Designing a minibinder for a ToxN/AbiQ family toxin

The target is a type III toxin-antitoxin system toxin of the ToxN/AbiQ family, from Eubacteriales.

Target sequence: MSKNRIGFYTIDTDYCDYLRKFDSKVPYTMDSKQTRPFIGILLTVNENTYYAPLSSPKPKHLKMKNQIDFIKINSGKWGAINLNNMIPVHHSLATKVDPNHLQRTYNIQAYGNLLQNQLTWCNLNKSLIISKAEKLYYSVINNKCKIAQRCCDFSLLEQKCQEYSIQLSQTQQPILPNQIPPVPTNGFTQGI

Starting binder sequence: MTEEEDRIWDRGHDAMMFGNREAFKRLVRKLPPDLRREYLEFLKPLAKAYMPSFVKIIEDLLKE

In silico complex, binder last:
């Protein structure tokens, strides 16, 4: 069976800002704070693909027990996955991050090395991560515990994700130009 | 730890990992002394593993 592997992504800033208007628990991505990567494809429910932010390592990560809304990476030494802040993102709004490319672009080998270690750990623990994300999702939408108060409002955000996608569709009707150059210029290459 | 201190912690970690010495120092100095010491002691092994050039910076800040 072909399995989607876990990757790191940055999420479109305008979209995150849009969602945050409705839920203050949505992570922010401000320029001055450097984009924090998300771990993607944690859970797919009714075509909603979830992405969860990473948190930097903190002393509390070494001392906390794993909880339903939180996963320590390498026993907390490499930070944590904040499932409580996972958000639904249409794949067109997520840009995959290559740790080696970040190193070369920003001349920051150390950050790339940390991200690579986190990525490897996450892929070795993929089933655990997906299982916890799914359990959290259903616990929150069913209002089964106090943990929902710490979490994003998944049902609301799914509604807003769909509304945003419709708006994008209407803006990019058959004429596409999200970033359209005039037709003749840049249509054939994108520097992916 | 307050939400603001938690954000400073995240920003300081990112500043170190991106090699931004001045931002790192500025952010660390915003933390209360006890939290600042805890933060720097926690970061030191990470710096040794991933950002060796920050080890001396962390040690110097711990002496303040």
């Amino acid at each position: 069976m072909s399995k989607n592997r876990i990757g790191f992504y940055t999420i479109d800033t305008d979209y995150c800002d849009y969602l945050r208007k409705f839920d203050s628990k949505v992570p922010y991505t401000m320029d001055s704070k450097q984009t924090r990567p998300f771990i993607g494809i944690l859970l797919t429910v009714n075509e909603n693909t979830y992405y969860a932010p990473l948190s930097s390592p903190k002393p509390k990560h070494l001392k906390m027990k794993n909880q339903i809304d939180f996963i320590k990476i390498n026993s907390g030494k490499w930070g944590a996955i904040n499932l409580n802040n996972m958000i639904p993102v249409h794949h067109s709004l997520a840009t995959k991050v290559d740790p080696n490319h970040l190193q070369r672009t920003y001349n920051i080998q150390a950050y790339g090395n940390l991200l690579q270690n986190q990525l490897t750990w996450c892929n070795l623990n993929k089933s655990l991560i997906i299982s916890k994300a799914e359990k959290l999702y259903y616990s929150v939408i069913n209002n089964k515990c106090k943990i929902a108060q710490r979490c994003c409002d998944f049902s609301l955000l799914e509604q807003k994700c769909q509304e945003y996608s419709i708006q994008l569709s209407q803006t990019q009707q058959p004429i596409l130009p999200n970033q359209i150059p005039p037709v003749p210029t840049n249509g054939f290459t994108q520097g992916i | 730890m307050t939400e603001e201190e938690d954000r400073i912690w995240d920003r300081g970690h990112d500043a170190m990992m991106f090699g931004n010495r001045e931002a790192f120092k500025r952010l660390v100095r915003k933390l209360p002394p006890d939290l600042r010491r805890e933060y720097l002691e926690f970061l030191k092994p990470l710096a040794k593993a991933y950002m060796p050039s920050f080890v001396k910076i962390i040690e110097d800040l711990l002496k303040e």

Every structure and outcome described here is a computational prediction, not a measurement.

We begin with D14I and F18Q in the binder's first helix, and this design scores below the start. One substitution trades a negative charge for a branched hydrocarbon, and the other trades an aromatic ring for a polar amide. Neither sequence settles into a reliable position on the target, so contacts cannot explain the difference. The start remains our working design.

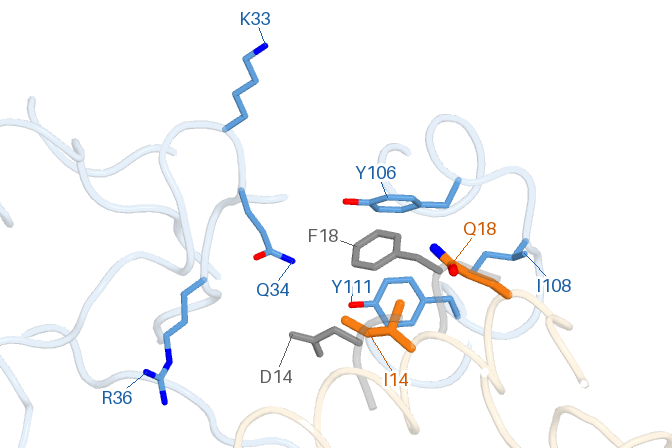
F18Q and D14I near target Arg36, Ile108 and Tyr111, with old side chains in gray, new ones in orange and target residues in blue. Dashes in these pictures mark polar contacts in a single prediction; the discussion ignores those that don't recur across predictions.

The next design combines E5D and H13F, also in the first helix, and it ranks higher. We now have a well-defined complex. The binder's Phe13 lies against Ser56 and Pro57 in a target loop and Leu114 in a target helix, while its Asp5 makes no lasting contact. Proline and leucine offer a nonpolar surface that plausibly suits a phenyl ring better than the more polar histidine. That makes Phe13 the likelier cause, although the two changes are not separated. Both enter the working design.

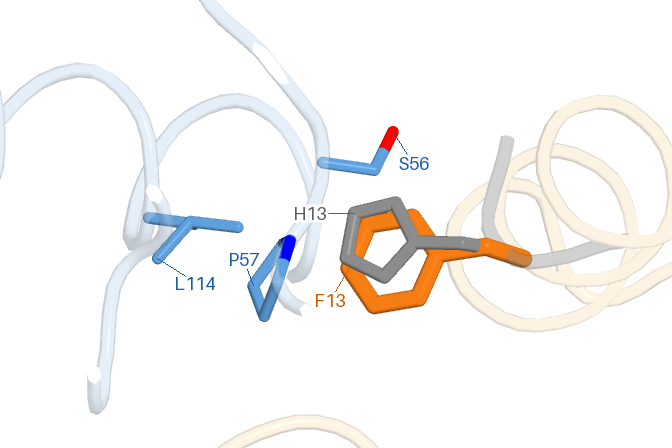
H13F beside target Ser56, Pro57 and Leu114.

Now take D14E with F42Y. The pair is predicted to destabilize the complex, and the binder's placement becomes uncertain. In the working design, Asp14 only grazes target Tyr111, but Phe42, in the binder's third helix, nestles against target Pro57, Lys58, Pro59 and Leu62. Tyrosine adds a hydroxyl that may lack room or a partner there, though the longer acid at position 14 could also contribute.

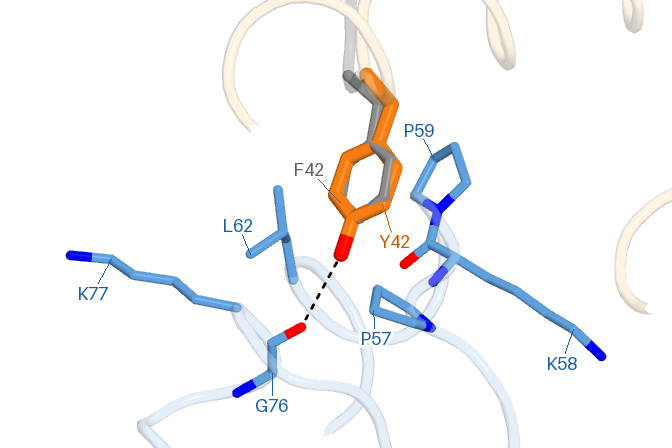
F42Y with target Pro57, Lys58, Pro59 and Leu62.

A design with F42S and M51H ranks lower than the working design, with no dependable binding arrangement. Met51, in a binder loop, had only brushed target Ala110. Phe42 had much more to lose, and serine is too small and polar to cover the same prolines and leucine. The missing ring is the more probable explanation.

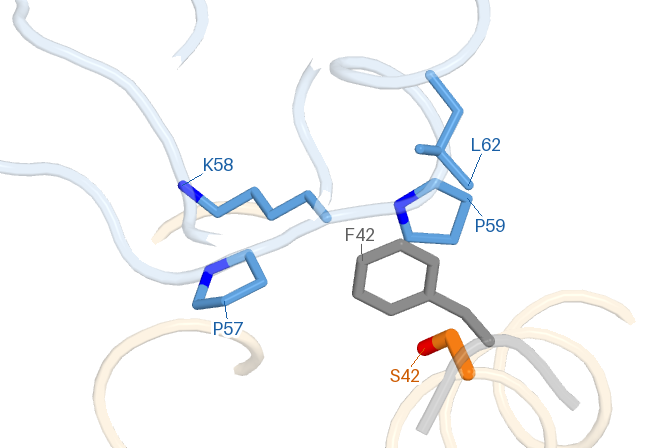
F42S alongside target Pro57, Lys58, Pro59 and Leu62.

Back in the first helix, D6W and M17Y together are predicted to be damaging. The binder's Asp6 had formed a salt bridge with target Lys58, and its Met17 had rested on target Ala110, Tyr111 and Leu114. Tryptophan cannot supply the charge, and a rigid tyrosine may fit that helical surface less easily than flexible methionine. Either could explain why the model no longer places the binder reliably.

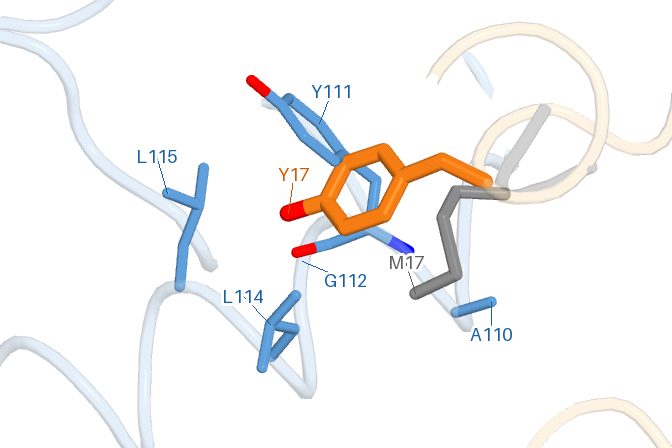
M17Y, laid onto the earlier design's pose, near target Ala110, Tyr111 and Leu114.

With R7Y and E38S, the design scores below the working one and its docking is unresolved. Arg7 had leaned on target Tyr28. Glu38, in the binder's third helix, had touched target Pro59 and paired with target Lys63. Serine has neither the reach nor the charge for that salt bridge, which may matter, but we cannot separate its effect from that of the new ring at position 7.

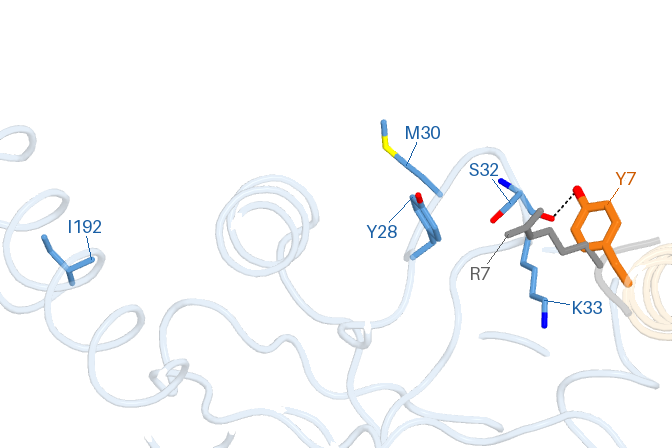
R7Y near target Tyr28 and Met30.

Next come R7I and R11Q, which are predicted to be tolerated, with essentially no change in rank. The binder's Arg7 had contacted target Tyr28, and its Arg11 had just reached target Met30. Neither replacement keeps a consistent contact. These arginines therefore seem to contribute little, even though they touch the target. With no gain, we keep the working design as it is.

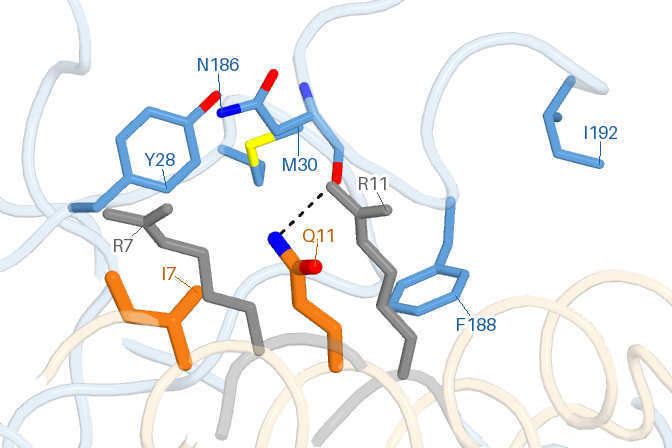
R11Q and R7I with target Tyr28 and Met30.

Pairing R7V with D10E leaves the ranking about level. Val7 gives up the contact with target Tyr28. The binder's Asp10 had hydrogen-bonded to target Ser56 and formed salt bridges with target Arg36 and Lys58. Glu10 loses Arg36, but keeps the Lys58 bridge and hydrogen-bonds to Ser56, including its backbone. The longer acid appears able to do much the same job. Neither substitution is carried forward.

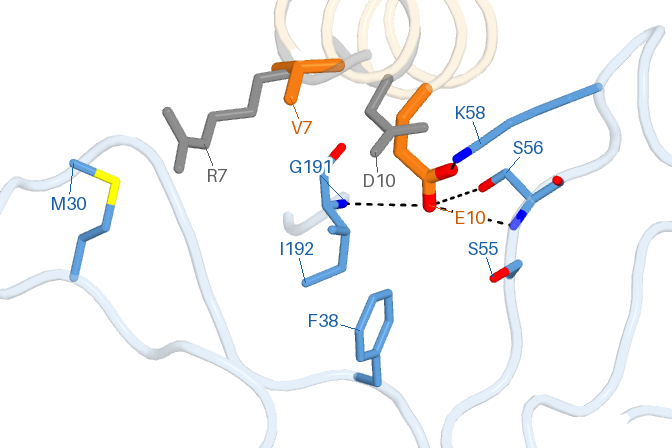
D10E and R7V with target Met30, Ser56 and Lys58.

What about D10F together with F42Y? This design scores far below the working design and has no trustworthy position on the target. Phenylalanine cannot reproduce Asp10's salt bridges or its hydrogen bond, and Tyr42 again alters the ring that sat against the target's prolines. The drop is larger than when F42Y accompanied D14E, which suggests that losing the acid at position 10 carries its own cost.

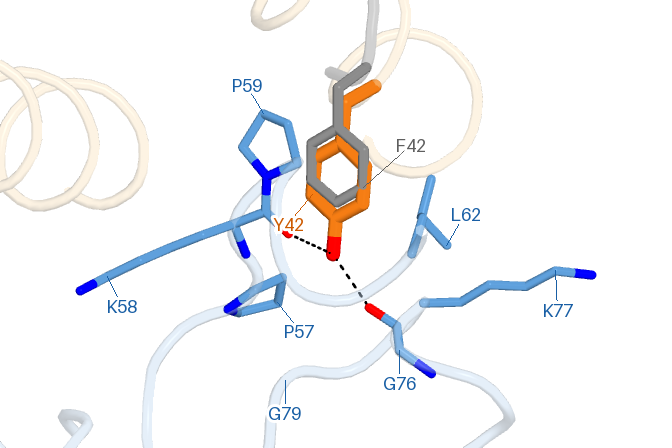
F42Y near target Pro57, Lys58, Pro59 and Leu62.

The combination of D10W and D14S ranks lower, again without a settled complex. It removes two neighboring acids from one face of the binder's first helix. Asp14 had only a marginal contact with target Tyr111, so suspicion falls mainly on position 10, where a bulky indole replaces the charged partner of target Arg36 and Lys58.

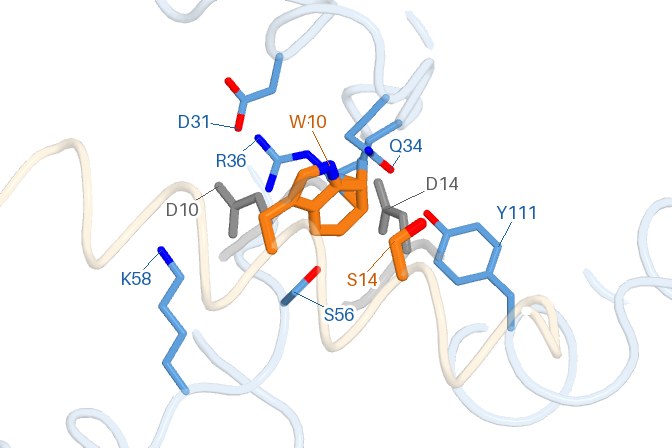
D10W and D14S with target Arg36, Ser56, Lys58 and Tyr111.

D10L with M51Y is predicted to destabilize the complex severely, leaving the binding geometry uncertain. Leucine is much closer to aspartate in size than the aromatic residues are, but it cannot pair with target Arg36 or Lys58, or hydrogen-bond to Ser56. This points toward a need for the carboxylate itself. Still, the tyrosine replacing Met51, which lay at the edge of target Ala110, may share the blame.

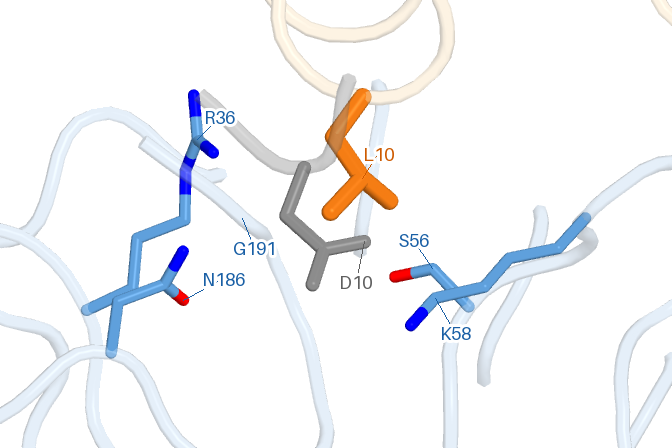
D10L beside target Arg36, Ser56 and Lys58.

We then combine R7Y and D10W, and the result scores below the working design, with no convincing placement. Earlier designs gave up Arg7's contact with target Tyr28 at no apparent cost, whereas every design lacking an acid at binder position 10 has fallen back. Losing the polar contacts around target Ser56 is the simpler reading, although tyrosine at position 7 may also be unfavorable.

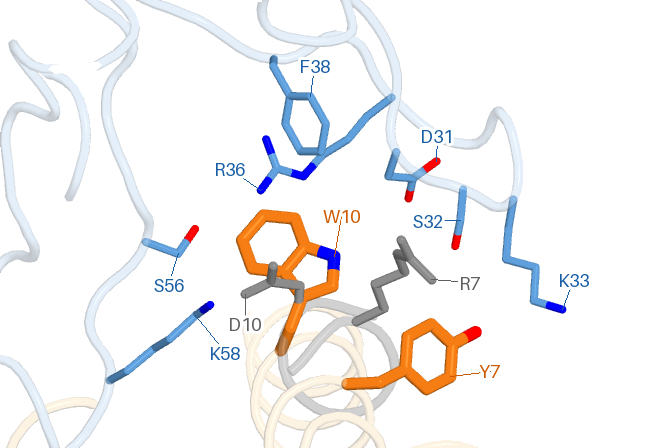
D10W and R7Y with target Arg36, Ser56 and Lys58.

Turning to the binder's aromatic residues, we try F13Y and Y50Q. The design ranks lower, and here the complex is clear enough to inspect. Tyr13 still meets target Ser56 and Pro57, but no longer Leu114. Tyr50, in the third helix, had lain against target Asn113 and Leu114 and hydrogen-bonded to Asn117, whereas Gln50 merely skims Ala110. Elsewhere, the binder's Leu46 leaves target Pro57, while its Asp14 and Met51 settle against target Arg36 and Ala110, respectively. Both substituted positions thus let go of Leu114, and the new contacts apparently do not compensate.

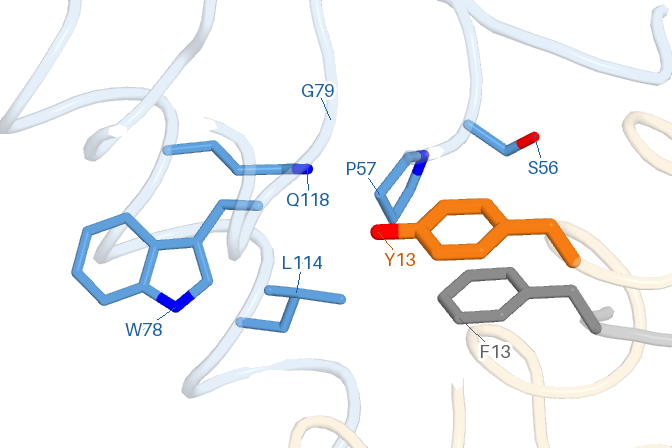
F13Y with target Ser56, Pro57 and Leu114.

Substituting D6W and R7W is predicted to be highly damaging. The binder's Asp6 loses the charge that paired with target Lys58, and its Arg7, which lay on target Tyr28, becomes a second large ring right next door. Both designs containing Trp6 have now fared poorly, consistent with a role for that acid. Crowding may add to the cost, but the model is too uncertain about the binder's position to show it.

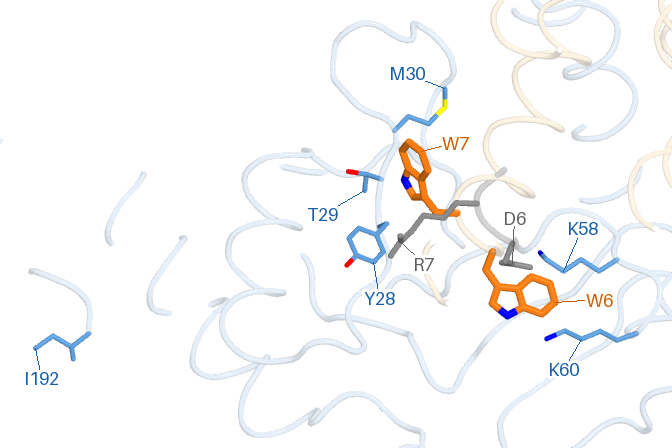
D6W and R7W near target Tyr28, Met30, Lys58 and Lys60.

F13Y paired with L46A scores below the working design and yields no well-defined complex. The binder's Phe13 and Leu46, from different helices, had both pressed on target Pro57. Adding a hydroxyl to one and trimming the other to a methyl group plausibly spoils that shared nonpolar contact. Tyr13 has now appeared in two lower-ranking designs, though never alone.

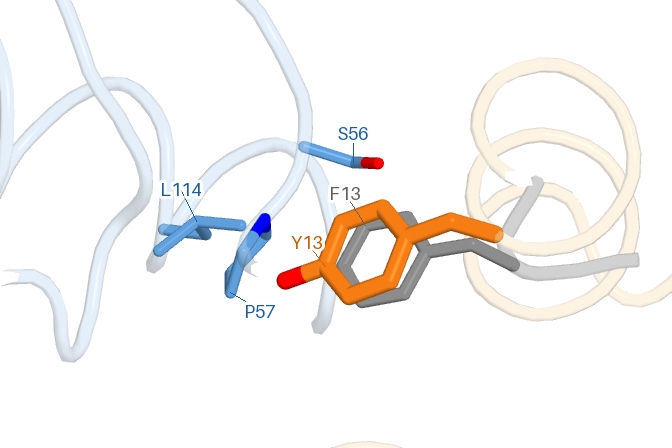
F13Y next to target Ser56, Pro57 and Leu114.

The next substitutions are W9Q and P45V, and they are predicted to be strongly advantageous. The binder's Trp9 had touched target Lys58 and hydrogen-bonded to the backbone of Pro57. Gln9 keeps only the Lys58 contact, and position 45 has no persistent target contact as either proline or valine. Around them, the binder's Met1 now reaches target Lys60, Asp14 gains a salt bridge with target Arg36, and Asp6 moves its salt bridge from target Lys58 to Lys60.

The contacts at the substituted positions do not explain so large a gain. Removing a proline may steady the third helix, since proline lacks the backbone hydrogen that a helix normally uses for bonding. A smaller residue at position 9 may also let the first helix seat differently. We cannot credit either alone, and both join the working design.

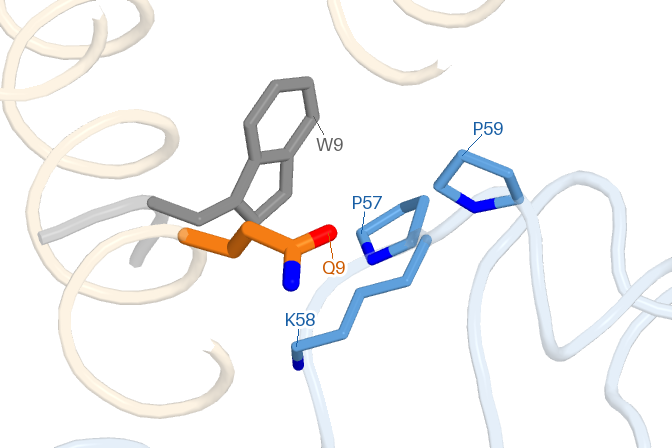
W9Q beside target Pro57, Lys58 and Pro59.

On this new background, R7E and M51K are predicted to be tolerated, scoring about the same. Arg7 had been resting on target Tyr28 and Met30, while Glu7 only brushes Tyr28. Lys51 sits more fully against target Ala110 than methionine did, and the binder's Met1 loses target Lys60. Small gains and losses may cancel, or these contacts may simply matter little. The working design keeps Arg7 and Met51.

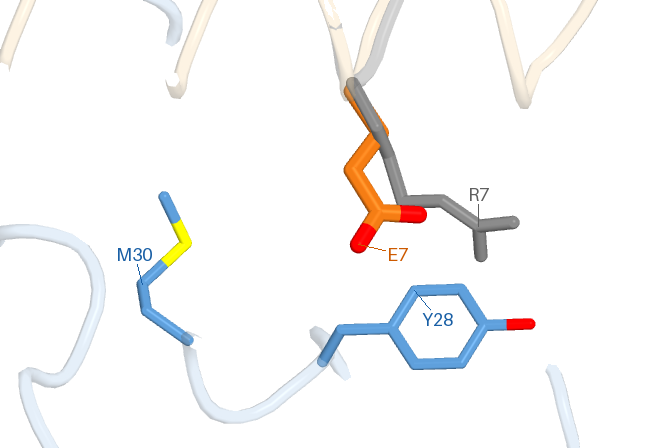
R7E with target Tyr28 and Met30.

With D6E and F13Q, the design ranks far lower. Asp6 had touched target Lys58 and paired with Lys60, but Glu6 holds no regular contact despite having the same charge. Gln13 hydrogen-bonds to the backbone of target Pro57, in place of Phe13's packing against Ser56, Pro57 and Leu114. The binder shifts, and its Met1, Arg7 and Gln9 lose their contacts with target Lys60, Tyr28 and Lys58, respectively. A hydrogen bond seems a poor replacement for the ring, although the longer acid may also help displace the helix.

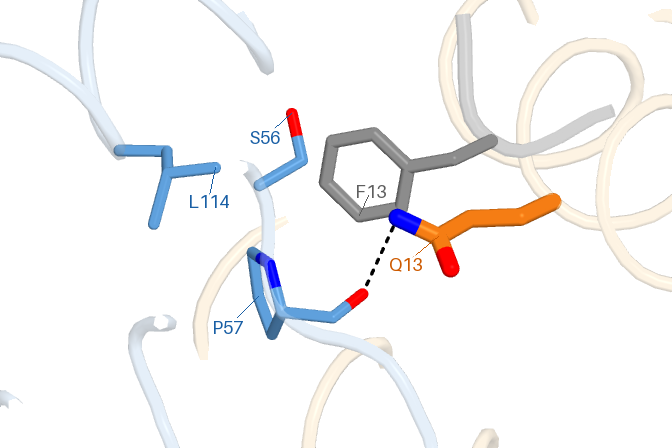
F13Q with target Ser56, Pro57 and Leu114.

The best design overall carries E5D, W9Q, H13F and P45V. It scores far above the start, and its interface is predicted with confidence.

Final binder sequence: MTEEDDRIQDRGFDAMMFGNREAFKRLVRKLPPDLRREYLEFLKVLAKAYMPSFVKIIEDLLKE

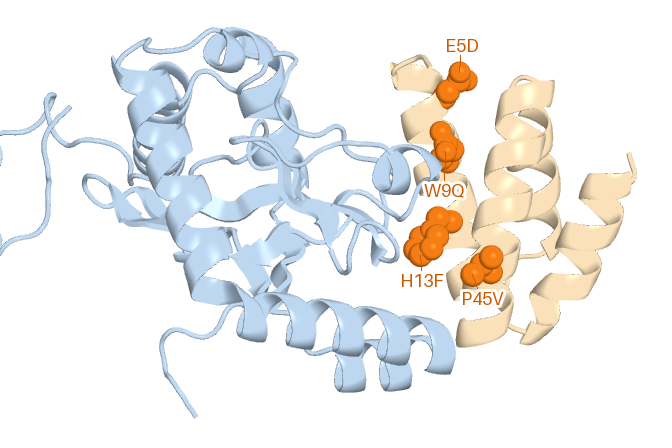
The whole final complex, with the target in pale blue, the binder in pale orange and the side chains that differ from the start as orange spheres.

So what does this target want? The predictions favor nonpolar coverage of its Pro57, Pro59, Leu62 and Leu114, supplied by phenylalanines at binder positions 13 and 42 and leucine at 46. The binder's Met17 and Phe18 extend that coverage around target Tyr111, and its Tyr50 combines packing on target Leu114 with a hydrogen bond to Asn117.

They also favor acids facing the target's positive charges. The best-supported case is binder position 10, where aspartate or glutamate engages target Ser56 and Lys58. The binder's Asp6, Asp14 and Glu38 pair with target Lys60, Arg36 and Lys63, respectively. Glutamine at binder position 9 and valine at 45 are favored as a pair, while positions 7, 11 and 51 accept some variation.

Because every design changes two residues at once, the warnings for individual positions are inferences. The predictions argue against hydrophobic replacements for the binder's Asp10, tryptophan at position 6, and aromatic rings at position 7. They also argue against shrinking the side chains at 13, 42, 46 and 50, or making either of the phenylalanines at 13 and 42 more polar, even by a single hydroxyl.